# A minibinder for an Actinocorallia anti-sigma factor

The target was an anti-sigma regulatory factor (Ser/Thr protein kinase) from Actinocorallia: MTVGRWSRMFDGDAAELVNARRFVRDVAAGHEAGALYRAVLAMNEFATNAIQHTVSGLPGGRFVVEVERFDDSIKVGVVDFGALTCPVAADWDDESEDGRGLAMVAKLADKWGVDEVRVGRRVWAVFPDDPEEGAVAGGV

The starting design was an 85-residue minibinder: EEEFNLFDGLFDFIYDFEEENGIISLKEEDYLKFRNAALDVMLKILSEFSGNEEGIYEDLVDREEYEKVRAELLKALKKIAAELQ

Predicted structure:
């Protein structure tokens, strides 16, 4: 069951990643520590790729961080602005180290995906709370 | 209140405007200028309507308030487009 969905837009600058991580931690603070940690890590990788590989990282570019909370899981996502002048399903290079980071995140997530949106792409992942771990005090 | 992804809705609106007004046919540099200006003004309008200093938006929004944001955004998009052409 969905508890809520929150979004925040950030300048496409690596300096903003600390604020994006804080946003995810603050919004999803009620979840289990491991799930929260993995969600923050995944969001950071998604946002880094948006900054490095899309127009989101060019001057004036932006990206959106999305957090959806369910009773027992967290979904995080990043919307980037892709390439504006052609309809591209441009993939990041799978052989690059950036592609290895996304592969690691995909391996850790319960589910993940890429949605084409009108202005770019949304990359998202879902992290269930681990019932064997205790609740994390104060939002890791 | 209806579940609604606020940014997706506004992004769809901007994209529709770009398509209907020939913005997507411009040179890449001019298209980027339009898109970045559109995003800047969108954020200003949202900030003015919400009073939200942190810029964190729930996806559940009042439909009437959303329509007011779109109306202000449309006015701004027309002005930006006119300045590029």
């Amino acid at each position: 069951m969905t508890v809520g969905r929150w979004s925040r837009m950030f300048d496409g600058d690596a300096a903003e990643l600390v604020n994006a991580r804080r946003f995810v931690r603050d919004v999803a603070a009620g979840h289990e520590a491991g799930a929260l940690y993995r969600a923050v890590l995944a969001m950071n990788e998604f946002a880094t790729n948006a900054i490095q590989h899309t127009v989101s990282g060019l001057p004036g570019g932006r990206f959106v961080v999305e957090v959806e909370r369910f009773d027992d899981s967290i979904k995080v996502g990043v919307v980037d602005f892709g390439a504006l002048t052609c309809p591209v399903a441009a993939d990041w290079d799978d052989e690059s180290e950036d592609g290895r980071g996304l592969a690691m995140v995909a391996k850790l997530a319960d589910k993940w995906g890429v949605d084409e949106v009108r202005v770019g792409r949304r990359v998202w992942a879902v992290f269930p709370d681990d019932p064997e771990e205790g609740a994390v005090a104060g939002g890791v | 209140e209806e579940e609604f992804n606020l940014f997706d809705g506004l992004f769809d609106f901007i994209y529709d405007f770009e398509e209907e007004n020939g913005i997507i046919s411009l040179k890449e540099e001019d298209y980027l200028k339009f898109r970045n200006a559109a995003l800047d003004v969108m954020l200003k309008i949202l900030s003015e309507f919400s009073g939200n200093e942190e810029g964190i938006y729930e996806d559940l929004v009042d439909r009437e308030e959303y329509e007011k944001v779109r109306a202000e955004l449309l006015k701004a998009l027309k002005k930006i487009a006119a300045e590029l052409q």

The site spanned the target's β-sheet and adjoining loops, where hydrophobic Met9, Val64, Phe81 and Val119 lay among Arg62, Arg118 and Arg122. The binder's first helix presented Phe7 and Phe11 to this surface, and its second contributed Leu39 and Leu43. A binder loop, from Glu54 to Asp59, ran alongside the target strand from Arg5 to Arg8.

All structures and effects were computed, not measured, with each outcome drawn from a comparison of predicted interfaces. Each candidate was built on and judged against the parent sequence, meaning the best design up to that point.

## The helices and the adjoining loop

With F7Y, D16E and L43V, predicted affinity fell far below that of the starting design. In the parent, Phe7 had rested on target Ser7 and Val64, Asp16 had paired with target Arg118, and Leu43 had covered target Met9. An added hydroxyl or a shorter aliphatic side chain could have spoiled that packing, but the candidate could not be placed reliably, leaving the cause open.

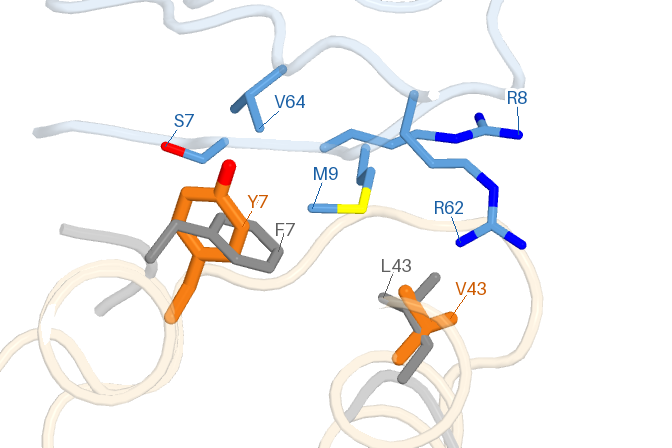
F7Y and L43V are laid onto the earlier pose near target Ser7, Met9 and Val64, with old side chains gray, new ones orange and target residues blue. In every panel, a dashed line is a polar contact in that particular model; the description keeps to bonds found in a majority of the models.

The affinity of the E28K, Y57F candidate was also predicted to sink far below the parent's. Glu28, in the second helix, had touched target Thr85, while Tyr57 had shared a backbone hydrogen bond with target Ser7. Phenylalanine can make the same bond, and with no dependable model of the complex, neither the missing hydroxyl nor the charge reversal could be blamed.

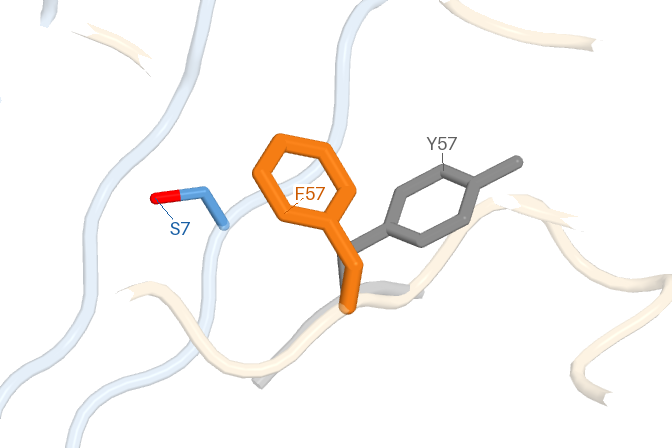
Y57F is shown beside target Ser7.

The modelled effect of E28V and L39E was a reduction in binding. Val28 met target Val88 in place of Thr85. Glu39 kept leucine's contact with target Phe81, reached Met9 and formed a salt bridge with Arg62, but binder Asn36 lost its hydrogen bond to the backbone of target Pro59. The ion pair may not have repaid the cost of desolvating a carboxylate on a hydrophobic patch.

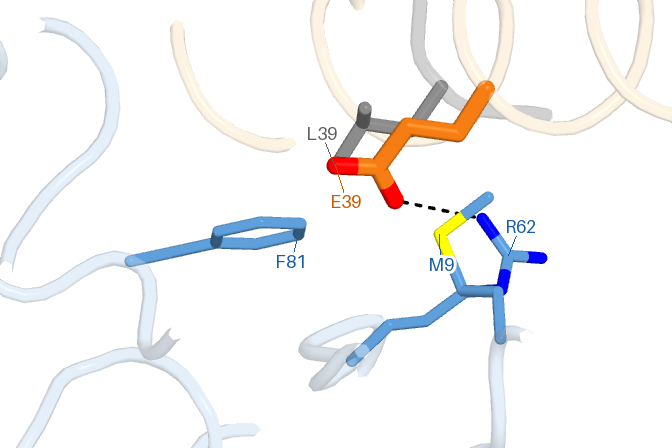
L39E is shown with target Met9, Arg62 and Phe81.

When Y31R and L43D were made, binding was predicted to be better, and this candidate became the parent sequence. Tyr31 had leaned on target Leu84, whereas Arg31 found no lasting partner. Further along the second helix, Asp43 stayed against target Met9 and joined binder Asp40 in pairing with target Arg62. Binder Arg35 also gained a hydrogen bond to the backbone of target Val119. The new salt bridge was a plausible contributor, although the substitutions were not tested separately.

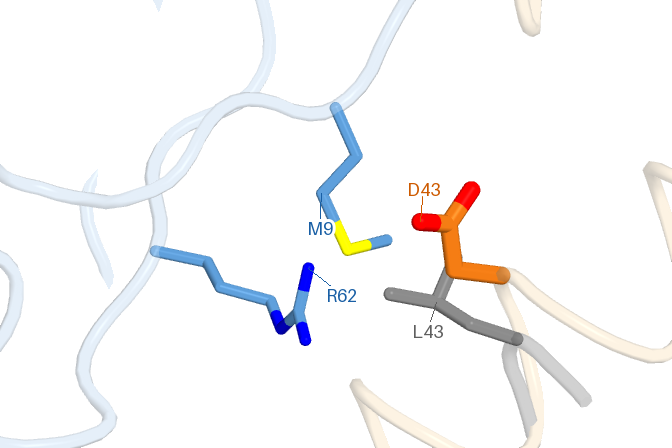
L43D is shown with target Met9 and Arg62.

## The sheet face and its edge

Computed affinity decreased following F11R, E54R and E58R. Phe11 had nestled among target Val79, Phe81 and Val119, and Arg11 exchanged that packing for a position near the like charge of target Arg122. In the loop, Arg54 bonded to the backbone of target Asp26 instead of holding Arg8, and Arg58 left target Trp6. Lost packing and added positive charge on an arginine-rich surface probably both counted.

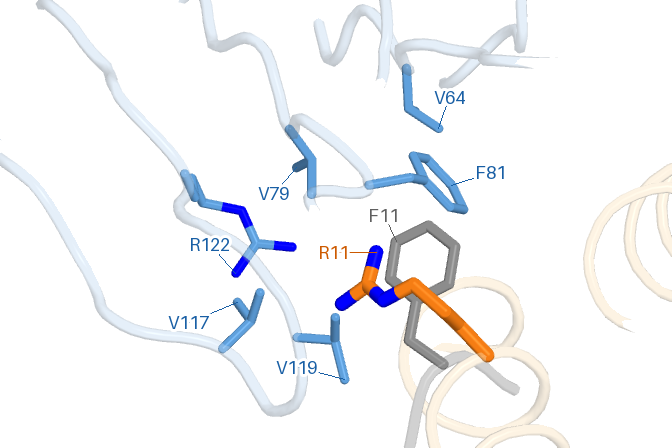
F11R is shown among target Val79, Phe81, Val119 and Arg122.

The Y57N, D59Q candidate's predicted affinity dropped far beneath the parent's. Asp59 had bonded to target Arg5 through both its backbone and its charge, and had hydrogen bonded to Ser7. Gln59 merely grazed that serine. Asn57 engaged target Trp6 but gave up the backbone bond to Ser7, so the pair appeared to unzip the loop from the target strand.

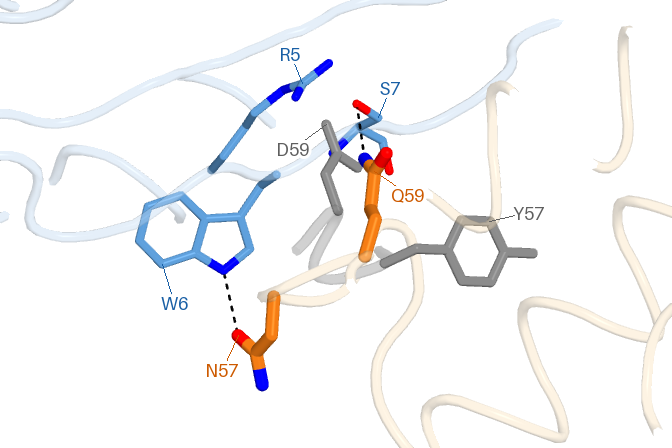
D59Q and Y57N are shown along target Arg5, Trp6 and Ser7.

N5Q with F11I reduced modelled binding. Binder position 5 was peripheral with either amide. Ile11, however, only brushed target Arg118 and Val119, leaving Val79 and Phe81 without the ring that had covered them. Hydrophobicity alone seemed insufficient here, presumably because a short, β-branched side chain lacks the reach and flat face of an aromatic one.

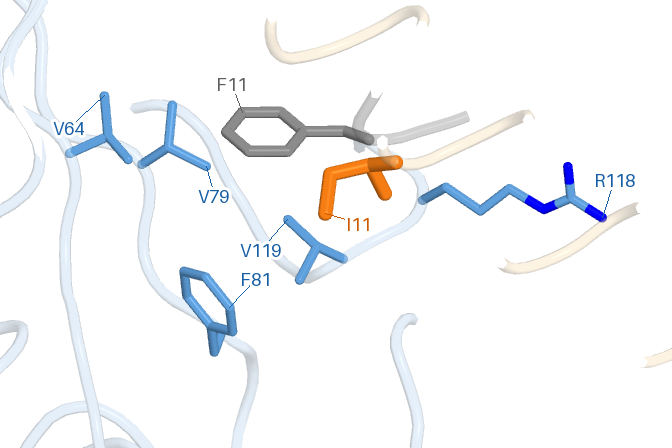
F11I is shown with target Val79, Phe81, Arg118 and Val119.

With F11Y, R35M and E58R, binding was expected to be poorer. Tyr11 still lay against target Phe81 and Val119, though not Val79, and Arg58 remained on target Trp6. Met35 lost arginine's packing and hydrogen bond at target Val119, consistent with a side chain that has no donor. The salt bridge from binder Asp43 to target Arg62 also disappeared, leaving several possible causes.

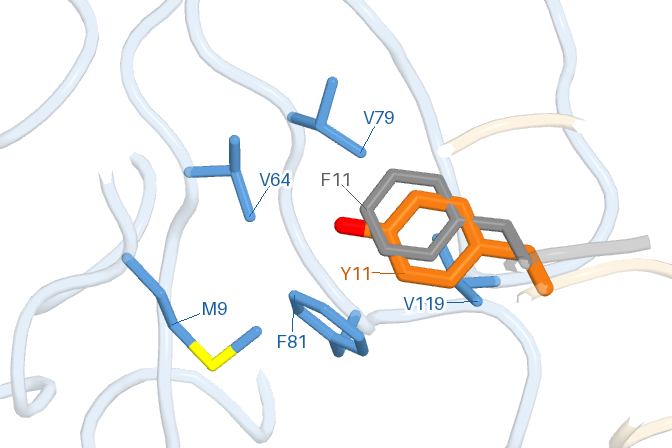
F11Y is shown with target Met9, Val79, Phe81 and Val119.

## Around target Phe81 and the flanking arginines

Predicted affinity decreased sharply after L39K and E58R. Leu39 had spanned target Met9 and Phe81, but Lys39 kept only Phe81, and Arg58 scarcely reached the target strand. Binder Leu32 also came away from target Val55. A lysine beside hydrophobic residues and target Arg62 would be expected to fit poorly, although the loop substitution may have shared the cost.

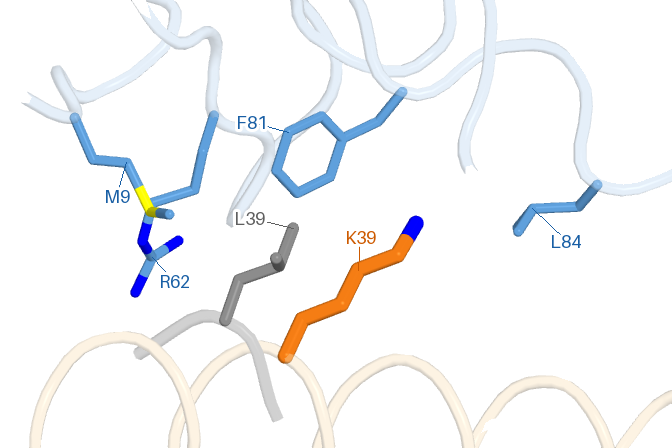
L39K is shown near target Met9, Arg62, Phe81 and Leu84.

The L32F, L39A candidate likewise fell far below the parent in computed affinity. Phe32 touched target Val55 as leucine had, while Ala39 retained target Phe81 but no longer reached Met9. Alanine may have left a hollow under the second helix, but these modest contact changes did not fully explain so large a loss.

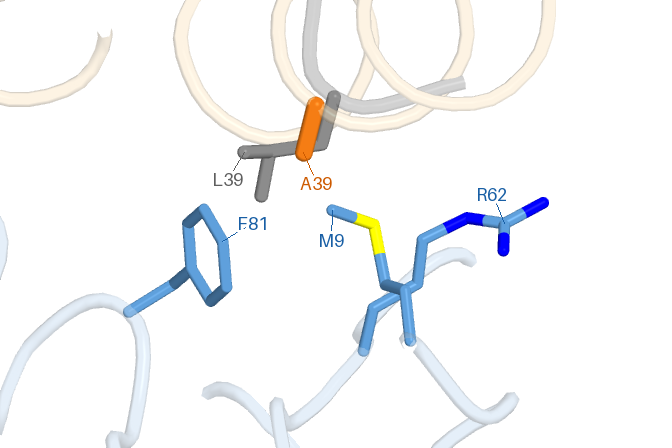
L39A is shown with target Met9, Arg62 and Phe81.

The predicted effect of D12Y and E28L was a severe reduction in binding. Asp12 had sat on the first helix just within reach of target Arg118, and Glu28 had rested on target Thr85. Removing both acids could have weakened attraction to this basic site, but no trustworthy arrangement of the complex emerged against which to check the idea.

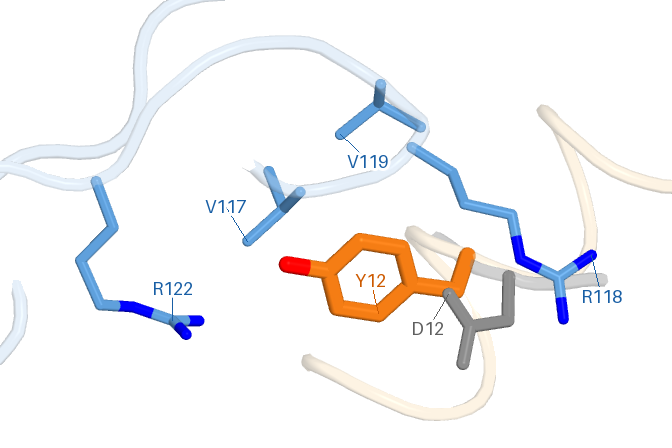
D12Y is laid onto the earlier pose near target Val117, Arg118, Val119 and Arg122.

Once E28I, D43Y and E58W were introduced, modelled binding was poorer. Ile28 kept the contact with target Thr85. Tyr43 stayed on target Met9 but traded the Arg62 salt bridge for a hydrogen bond to Ser7, and Trp58 moved from target Trp6 to Arg5. The binder shifted, separating its Phe7 from target Val64 and its Phe11 from target Phe81. The larger side chains seemed to gain their contacts at the expense of the central packing.

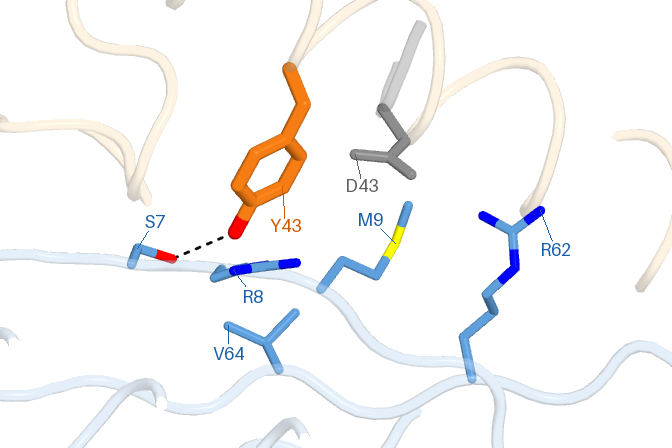
D43Y is shown with target Ser7, Met9, Arg62 and Val64.

## The loops and rim of the interface

Affinity was predicted to decrease following I56E and Y57F. Ile56 had lain against target Trp6 and Phe23, and Glu56 held only Phe23. Phe57 preserved the backbone bond to target Ser7, although binder Asp59 lost its own to target Arg5. A carboxylate was probably a poor replacement for isoleucine against this aromatic surface.

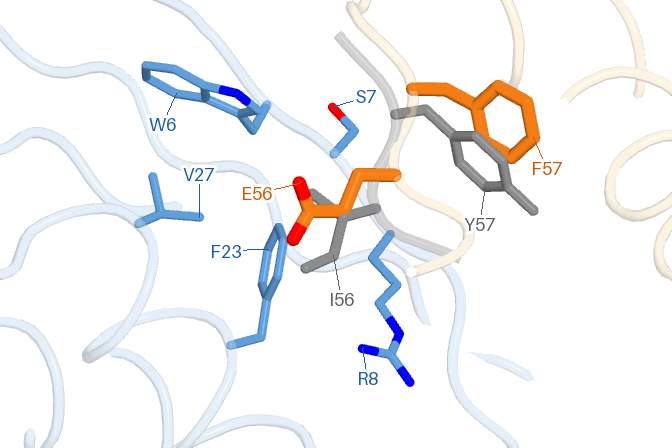
I56E and Y57F are shown with target Trp6, Ser7 and Phe23.

The F11Y, N36F candidate's predicted affinity rose above the parent's, and both substitutions were carried forward. Tyr11 preserved the ring contacts with target Val79, Phe81 and Val119. On the second helix, Asn36 had touched only target Gly60, whereas Phe36 spread across Val55, Leu58, Pro59, Gly60 and Gly61. Glycines leave the backbone exposed for a flat ring to lie on, which suggested a reason for the gain without excluding a contribution from Tyr11.

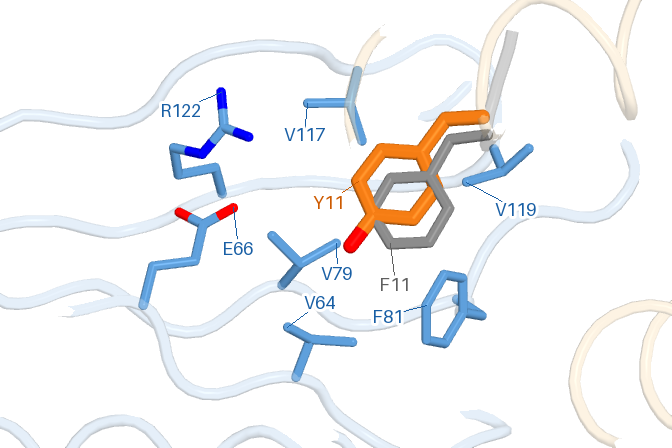
F11Y is shown among target Val79, Phe81, Val117 and Val119.

Against this new parent, the computed effect of Y15R and L39Y was about neutral, and neither was kept. Arg15 stayed against target Arg118, now with a like charge, while binder Glu19 gained a salt bridge to that residue. Tyr39 extended beyond target Phe81 to Met9 and Val119, but binder Tyr11 lost target Phe81 and binder Arg35 lost target Val119. The larger ring appeared to take over its neighbours' contacts with little net benefit.

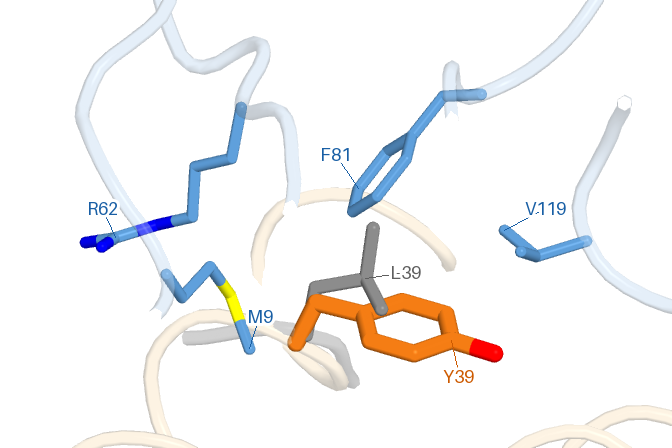
L39Y is shown with target Met9, Arg62, Phe81 and Val119.

With E28R, L46M and L60Y, binding was expected to be better, and all three were retained. Glu28 had skimmed target Leu84, and Arg28 was similarly marginal near Val55 and Thr85. Binder position 46 had no consistent target contact before or after. In the loop, Tyr60 settled against target Arg5, where leucine had found no steady partner. Aromatic rings pack well on arginine, so this may have helped, though its share was not isolated.

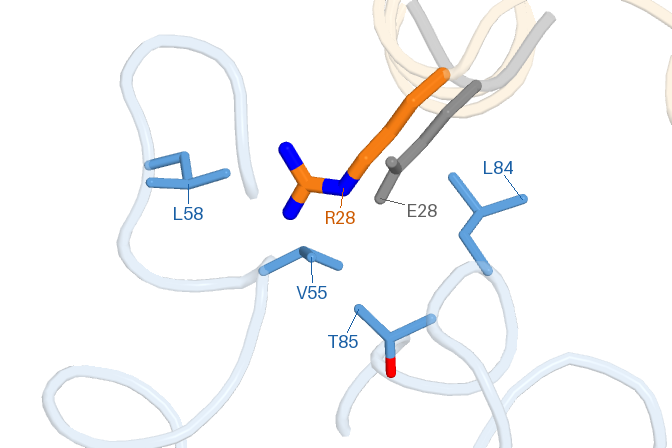
E28R is shown near target Val55, Leu58, Leu84 and Thr85.

## The interface as a whole

That candidate was the best overall, carrying F11Y, E28R, Y31R, N36F, L43D, L46M and L60Y. Its interface was modelled with confidence, and it was predicted to bind far better than the starting design.

Its sequence was: EEEFNLFDGLYDFIYDFEEENGIISLKREDRLKFRFAALDVMDKIMSEFSGNEEGIYEDYVDREEYEKVRAELLKALKKIAAELQ

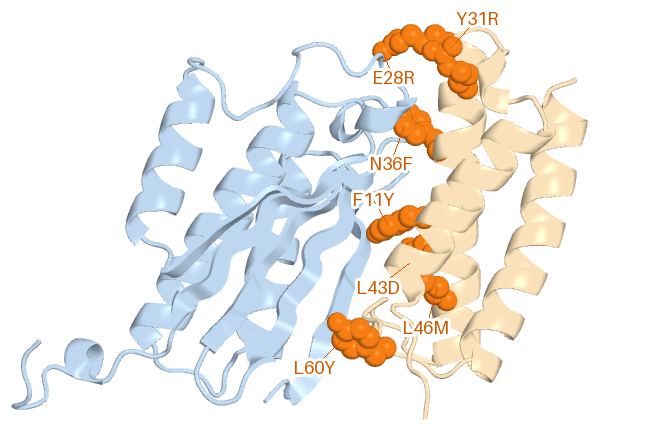
The final complex is shown with the target pale blue, the binder pale orange and side chains that differ from the start as orange spheres.

Because substitutions always came in groups, the preferences at single positions remained inferences. The predictions favored a hydrophobic centre, with binder Phe7 on target Val64, phenylalanine or tyrosine at position 11, leucine at 39 on target Phe81 (tyrosine appeared tolerable), and phenylalanine at 36 over the target's glycine-containing loop. Around this centre they favored binder acids facing target arginines: Asp8 for Arg122, Asp12 and Asp16 for Arg118, and Asp40 and Asp43 for Arg62. Binder Arg35 supplied a hydrogen bond to the target backbone.

Along the target's strand, the predictions favored a loop with hydrophobic Ile56, backbone pairing through Tyr57 and Asp59, and a ring at 60 against target Arg5. They argued against arginine or isoleucine at binder position 11, a charged or very small residue at 39, tyrosine at 43, an acid at 56, and changes that loosened the loop from the strand.